# Designing a nanobody against HsaB

Our target is HsaB, the reductase subunit of a flavin-dependent monooxygenase.

Target sequence: MTIVPQSCTSAMFGDLMAELPAGVAVVTVGDGGTPKGLVVTSLTAYTANPPSILVSVAHTSRSYDSLLAASHFGVHVLQVGQDEVAGKFASKDEDKFAGIDWEWDGDVPKVNGSLAYLKCETSKAFHHLDHTVLIGEIGDVDRDEAAEPMLYLRRRFAWRVSG

Starting nanobody, numbered sequentially: QVQLVETGGGLVQTGGSLRLSCKASGRDFSRLLMGWFRQAPGKERDFVAKIWPSGRSTTYADSVKGRFTISRDNASNMVYLLMNNLKPEDTAVYYCAAGWLGLGLDDGVEDYEYWGQGTQVTVSS

This is the structural model for those sequences.
Amino acid sequence: MTIVPQSCTSAMFGDLMAELPAGVAVVTVGDGGTPKGLVVTSLTAYTANPPSILVSVAHTSRSYDSLLAASHFGVHVLQVGQDEVAGKFASKDEDKFAGIDWEWDGDVPKVNGSLAYLKCETSKAFHHLDHTVLIGEIGDVDRDEAAEPMLYLRRRFAWRVSG
Amino acid sequence: QVQLVETGGGLVQTGGSLRLSCKASGRDFSRLLMGWFRQAPGKERDFVAKIWPSGRSTTYADSVKGRFTISRDNASNMVYLLMNNLKPEDTAVYYCAAGWLGLGLDDGVEDYEYWGQGTQVTVSS
Repeated sequence: MTIVPQSCTSAMFGDLMAELPAGVAVVTVGDGGTPKGLVVTSLTAYTANPPSILVSVAHTSRSYDSLLAASHFGVHVLQVGQDEVAGKFASKDEDKFAGIDWEWDGDVPKVNGSLAYLKCETSKAFHHLDHTVLIGEIGDVDRDEAAEPMLYLRRRFAWRVSG
Repeated sequence: QVQLVETGGGLVQTGGSLRLSCKASGRDFSRLLMGWFRQAPGKERDFVAKIWPSGRSTTYADSVKGRFTISRDNASNMVYLLMNNLKPEDTAVYYCAAGWLGLGLDDGVEDYEYWGQGTQVTVSS
């Protein structure tokens, strides 16, 4: 059997990324009293000094302009059982917050019941192609030490971590 | 594997009401996104309504807002569509659909993996 190298198409990219297990996070921002948010699988640690994260945000996201204009945003690491929260923030619904247990934390929408909530201050934004990478310095943290993290793999949320 | 069976279709006068039911069999009904679609002769299946697993959030096509109500009973694995103030334009085969939650939902047929056989609704003048 001979393996022939192939160029990566957009469809192949999607299939390859589906095989990469990822955590699921919801990014939120306030815009003049209106809560906005999106789901990402791009949350990762950036540096510990000071504690900071990054997320990648598509320019087509309805939350993108608000995220660039705001000084603060929320990051919610989702736990097992928050499939509907993830789905709502991934949807095209007009009001993604309808039916979600959330509250204002100052100017940042906080989704309750997550494994972790990180209130971030925007440190840098790096624009490239059709995405912007946001670096957020973590301020206030709220966490549920008993929660198990949500996993996204092969386009499904139904996985459990064992071990 | 999820199986869906619709009931409650029939002939109704303009301005009338009808309630469709969808019985789901299989495990994990309470984790499924549930929806109703309809298909008029010669047309594609059109989105009508969806209800999120908790039952606390719903979305409707513009053409049915204020007239139709989707609901679910997770204890009995049932989904309902209450259709009020029916119009001839609502005449179609109505399909119950179910899908697993994921990223990239767009209210299209591709959000749903499981479909019923459909039930005919006919609205006469």

Every structure and outcome here is a computational prediction, judged at the interface rather than measured.

## 1. K50R/D107E/E113G

We begin with charges. The binder's K50, in CDR2, forms a salt bridge with target D93. In CDR3, D107 sits near that same aspartate, and E113 pairs with target R156.

Predicted affinity decreases against the starting design, our incumbent. The pose shifts, none of the new residues holds a steady contact, and binder W52 and S57 lose hydrogen bonds. Losing the salt bridges probably outweighs any relief from repulsion.

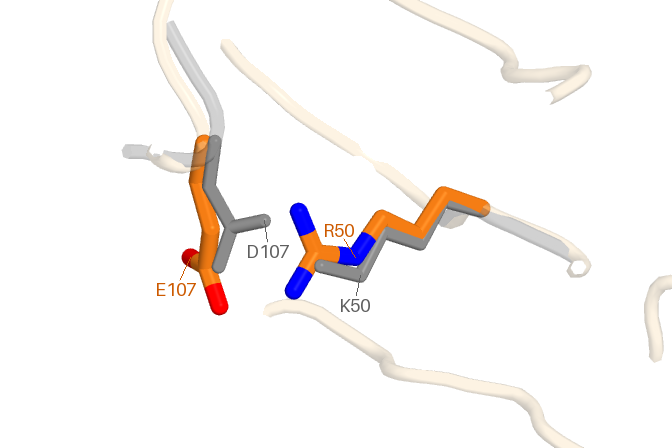
D107E and K50R, with the old binder laid onto the new pose, old side chains gray, new ones orange and no target residue (otherwise blue) close enough to draw. Here and below, any dashes link polar atoms that lie close in one sampled model; only those that persist from model to model count as bonds in the text.

## 2. R31L/S54G/L105P

The binder's R31, in CDR1, pairs with target D83. S54 in CDR2 hydrogen-bonds to target E84, and L105 in CDR3 grazes the surface around target A90.

The modelled interface deteriorates sharply, leaving no reliable pose. Stripping polar partners from the acidic helix may be responsible, though proline could also distort CDR3.

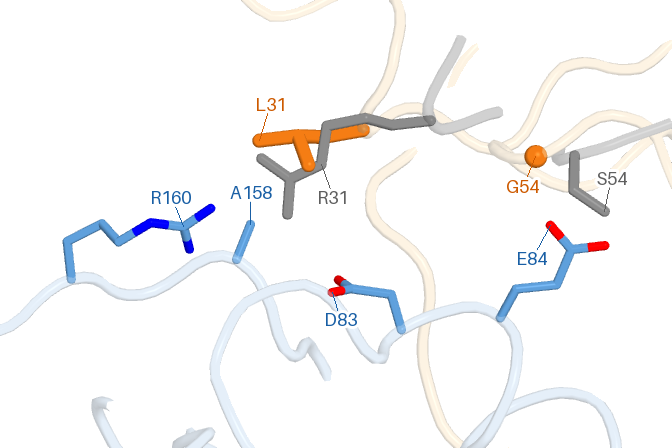
R31L and S54G with target D83, E84, A158 and R160.

## 3. S57R/G102S

The binder's S57, in CDR2, packs against target K88 and hydrogen-bonds to it. G102 in CDR3 lightly brushes target G87, A90, R155 and F157.

This pair is computed to be unfavorable. S102 still makes only glancing contact, while R57 puts a positive charge beside the target's lysine. That repulsion may unsettle CDR2, since binder K50 and W52 both lose hold of target D93.

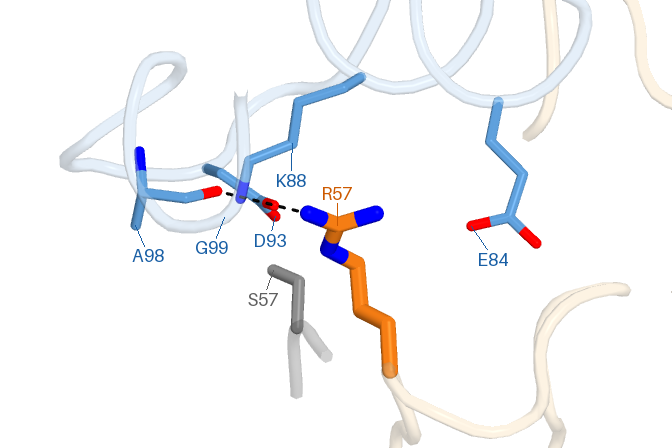
S57R with target E84, K88, D93, A98 and G99.

## 4. W100Q/G104D

Both mutations lie in the binder's CDR3, where W100 packs against target R156 and G104 just reaches target A90.

Predicted affinity increases, and we have a new incumbent. Q100 hydrogen-bonds to target R156, and D104 forms a salt bridge with target R155. Elsewhere, binder R56 gains a hydrogen bond to the backbone of target G99, and binder L105 settles against target G87. Polar partners plausibly suit these arginines, but we cannot divide the credit.

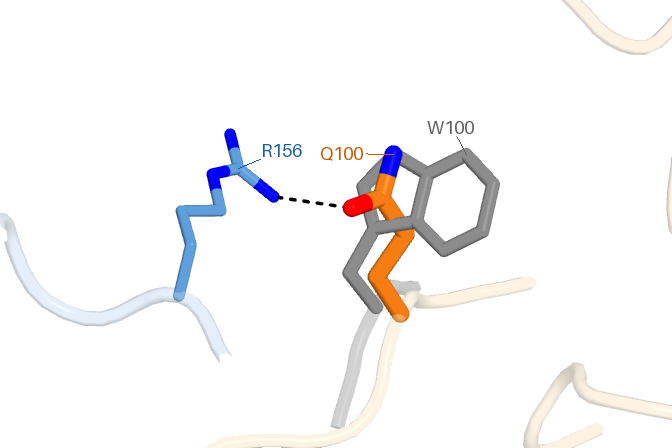
W100Q with target R156.

## 5. S57P/D104A

Next we replace binder S57, the partner of target K88, and D104, which pairs with target R155.

The result is computed to be strongly unfavorable, and the binder cannot be placed with confidence. Neither new side chain can hydrogen-bond, and proline may also strain CDR2.

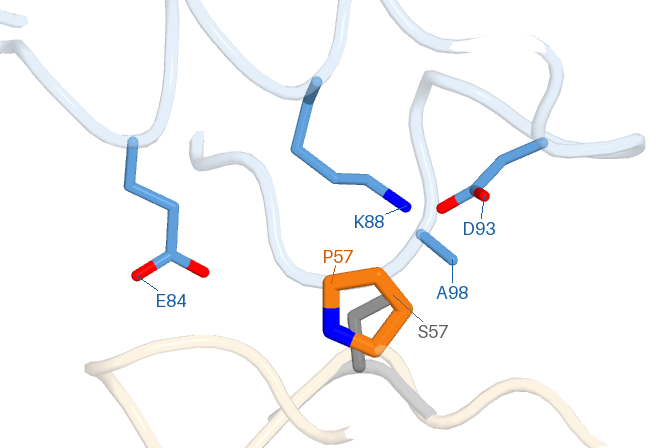
S57P, laid onto the incumbent's pose, with target E84, K88, D93 and A98.

## 6. R56S/L103Y

The binder's R56 reaches from CDR2 to the backbone of target G99. L103 in CDR3 nestles among target V39, A86, A90, Y152 and F157.

Predicted affinity decreases steeply, with no trustworthy pose. Tyrosine may fit that hydrophobic pocket poorly, and serine is probably too short to replace the arginine.

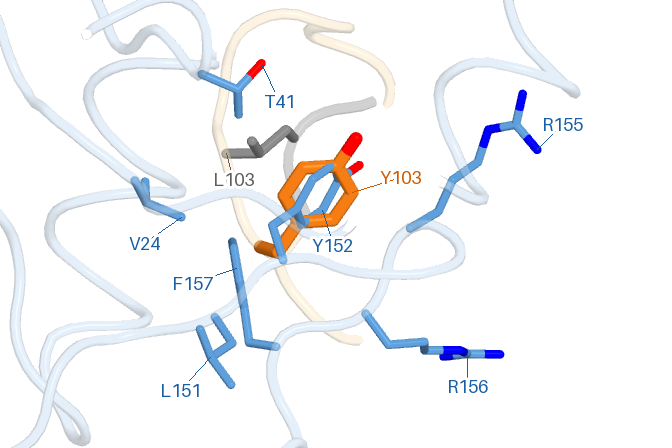
L103Y, laid onto the incumbent's pose, with target residues including T41, Y152 and F157.

## 7. Q100D/D104I/D107Q

Within CDR3, binder Q100 hydrogen-bonds to target R156, D104 pairs with target R155, and D107 lies near the like-charged target D93.

Predicted affinity is essentially unchanged, so the incumbent stays. In a shifted pose, D100 packs against target R156, I104 packs against target A90 and S91, and Q107 has no steady partner. Binder L105 gains packing while L103 loses some. The trades seem to cancel, suggesting that the salt bridge at 104 is replaceable.

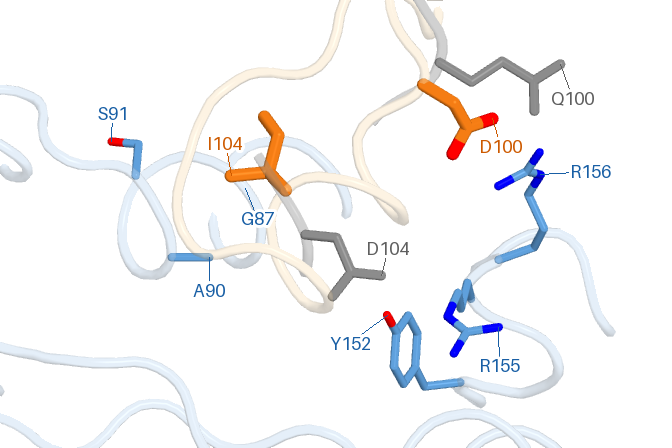
D104I and Q100D with target residues including A90, S91, R155 and R156.

## 8. P53Y/S54N/L103V

The binder's P53 rests on target E84, S54 hydrogen-bonds to that glutamate, and L103 occupies the hydrophobic pocket.

The modelled interface deteriorates badly, and the placement becomes uncertain. Larger residues may crowd the CDR2 turn, while valine may leave the pocket underfilled.

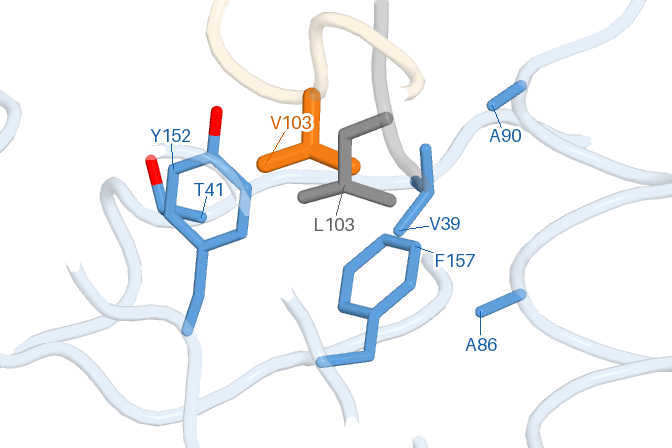
L103V with target V39, T41, A86, A90, Y152 and F157.

## 9. S54K/Q100L/L103I

Here we change binder S54 and Q100, which hydrogen-bond to target E84 and R156 respectively, along with the pocket residue L103.

Predicted affinity decreases greatly, and no dependable pose emerges. Lysine complements glutamate in charge, and isoleucine matches leucine in size, but shape may matter more at these sites. Leucine at 100 also gives up a polar side chain.

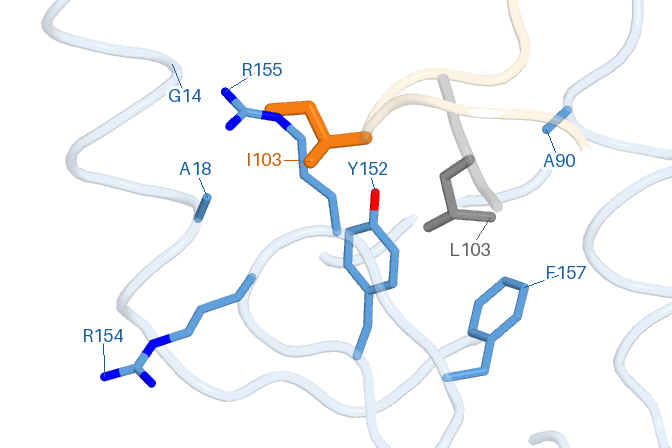
L103I, laid onto the incumbent's pose, with target residues including A90, Y152 and F157.

## 10. P53H/R56T

Now consider CDR2 alone, where binder P53 contacts target E84 and R56 contacts the backbone of target G99.

This variant is computed to be highly unfavorable, with its docking unresolved. The loop may need proline's rigidity, arginine's reach, or both.

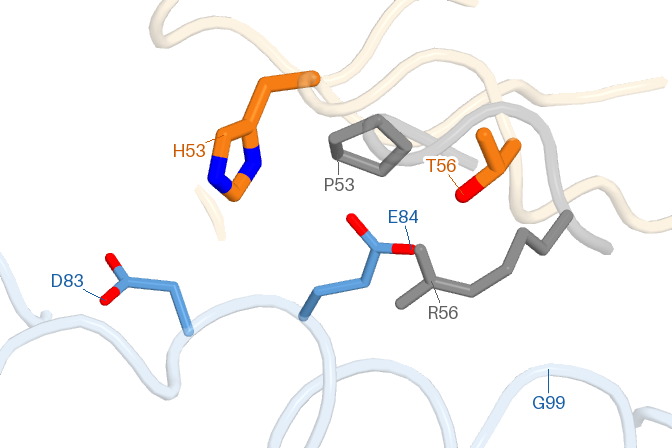
P53H and R56T with target D83, E84 and G99.

## 11. S54W/G102A

The binder's S54 hydrogen-bonds to target E84, and G102 skims target G87, A90 and F157.

We see a large decrease in predicted affinity and no credible pose. Tryptophan may be too bulky for the serine's place, and even alanine could restrict a turn built on glycine.

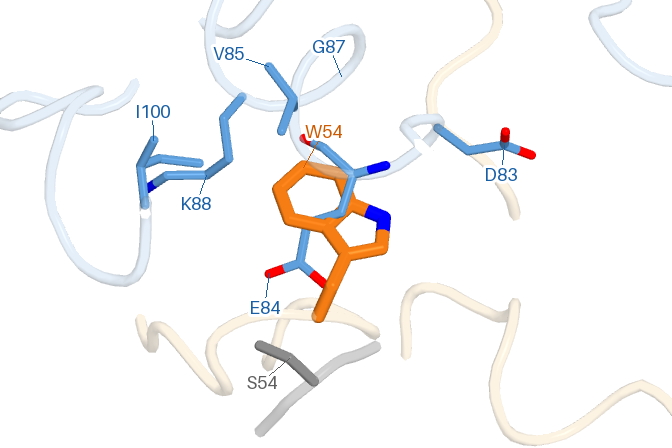
S54W, laid onto the incumbent's pose, with target residues including D83, E84, G87 and K88.

## 12. T59I/L101V/L105T

The binder's T59, in CDR2, hydrogen-bonds to target D93. In CDR3, L101 packs against target D83, E84 and F157, and L105 against target G87.

The modelled interface deteriorates severely, and the binder's position is unclear. A missing hydroxyl at 59 and shorter side chains in CDR3 could each contribute.

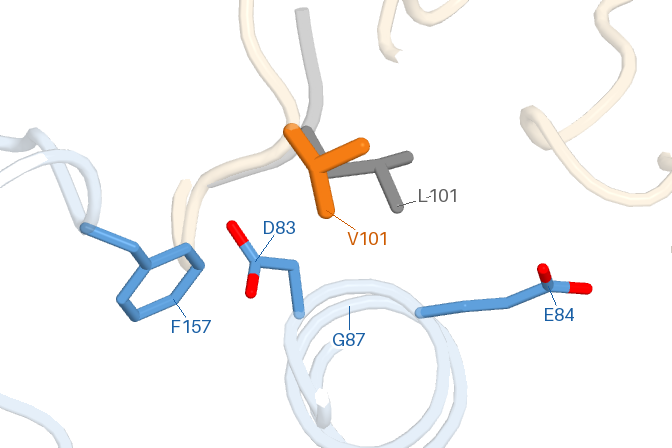
L101V with target D83, E84, G87 and F157.

## 13. R31K/G99A/D106G

The binder's R31 forms a salt bridge with target D83. In CDR3, the binder's own G99 has no steady target contact, and D106 only brushes target K92.

The combination is computed to be favorable and becomes the incumbent. Yet none of the new residues makes a steady contact, and binder L105 loses its packing on target G87. The contacts do not explain this gain.

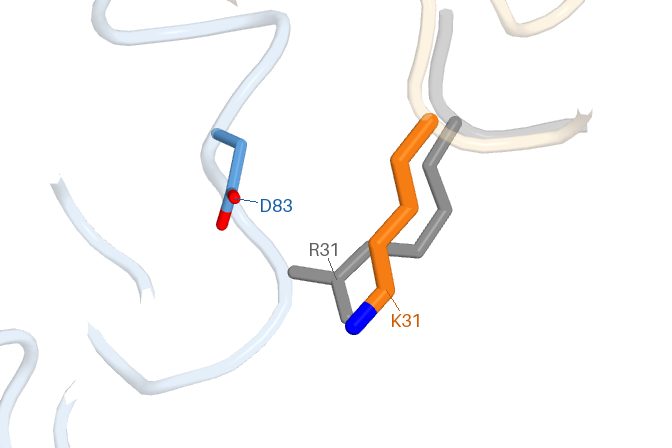
R31K with target D83.

## 14. K50R/G102W/D107K

Binder K50 pairs with target D93, D107 sits near that same residue, and G102 grazes target G87, A90 and F157.

Predicted affinity decreases. R50 keeps the salt bridge, K107 finds no steady partner, and W102 packs against target R155. Binder L105 regains target G87, but L103 loses target A90, so the tryptophan may be disturbing its neighbor's fit.

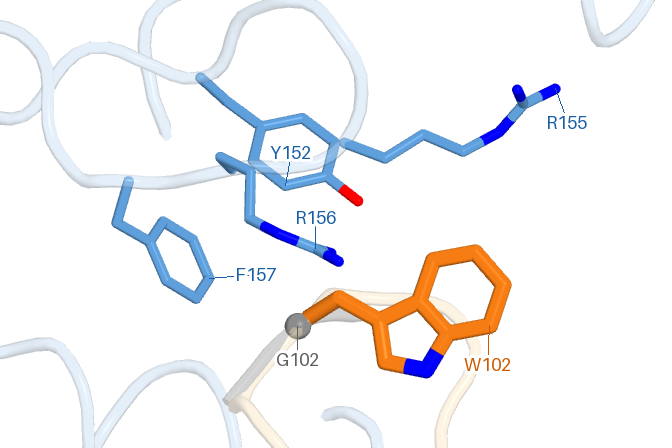
G102W with target Y152, R155, R156 and F157.

## 15. K50R/L103F

We change the binder's K50, the partner of target D93, together with L103 in the hydrophobic pocket.

The modelled interface deteriorates markedly. R50 keeps the salt bridge, and F103 occupies the pocket, touching target T41 instead of A86. Binder S57 gains a hydrogen bond to the backbone of target A98, but R56 loses its own, and E113 loses its salt bridge with target R156. The larger ring may reseat the binder, although the arginine could share the blame.

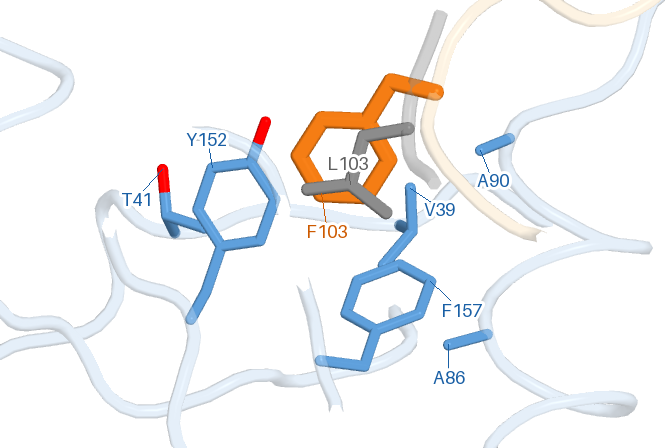
L103F with target V39, T41, A86, A90, Y152 and F157.

## What the predictions favor

The best design is variant 13, carrying R31K/G99A/W100Q/G104D/D106G. Its interface is confidently modelled, and its predicted affinity is far above that of the start.

Final sequence: QVQLVETGGGLVQTGGSLRLSCKASGRDFSKLLMGWFRQAPGKERDFVAKIWPSGRSTTYADSVKGRFTISRDNASNMVYLLMNNLKPEDTAVYYCAAAQLGLDLGDGVEDYEYWGQGTQVTVSS

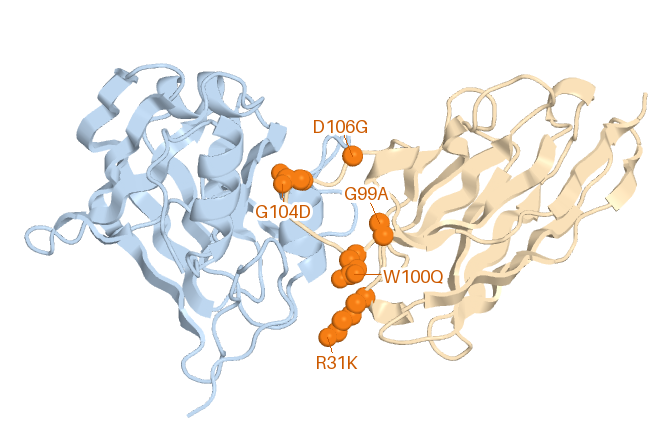
The final complex, with the target pale blue, the binder pale orange and the changed side chains as orange spheres.

Mutations always came in groups, so preferences at single positions remain inferences.

In CDR2, the predictions favor a compact P53 and S54 against target E84, with W52 lying along the helix and hydrogen-bonding to target D93. They also favor lysine at 50 for that aspartate, a long R56 reaching the target backbone, and a small, neutral S57 beside target K88.

In CDR3, they favor leucine at 101 against target F157 and at 103 in the hydrophobic pocket, with glycine between them. Target R156 is well served by a polar residue at 100 and an acidic one at 113. Position 104 appears more tolerant, and its salt bridge is not among the final design's steady contacts.

The predictions argue against positive charge beside target K88, arginine at binder position 50, and replacing the small residues at 53, 54 or 102. Above all, they favor keeping leucine at 103: every variant with a smaller, differently branched or aromatic residue there is computed to be strongly unfavorable.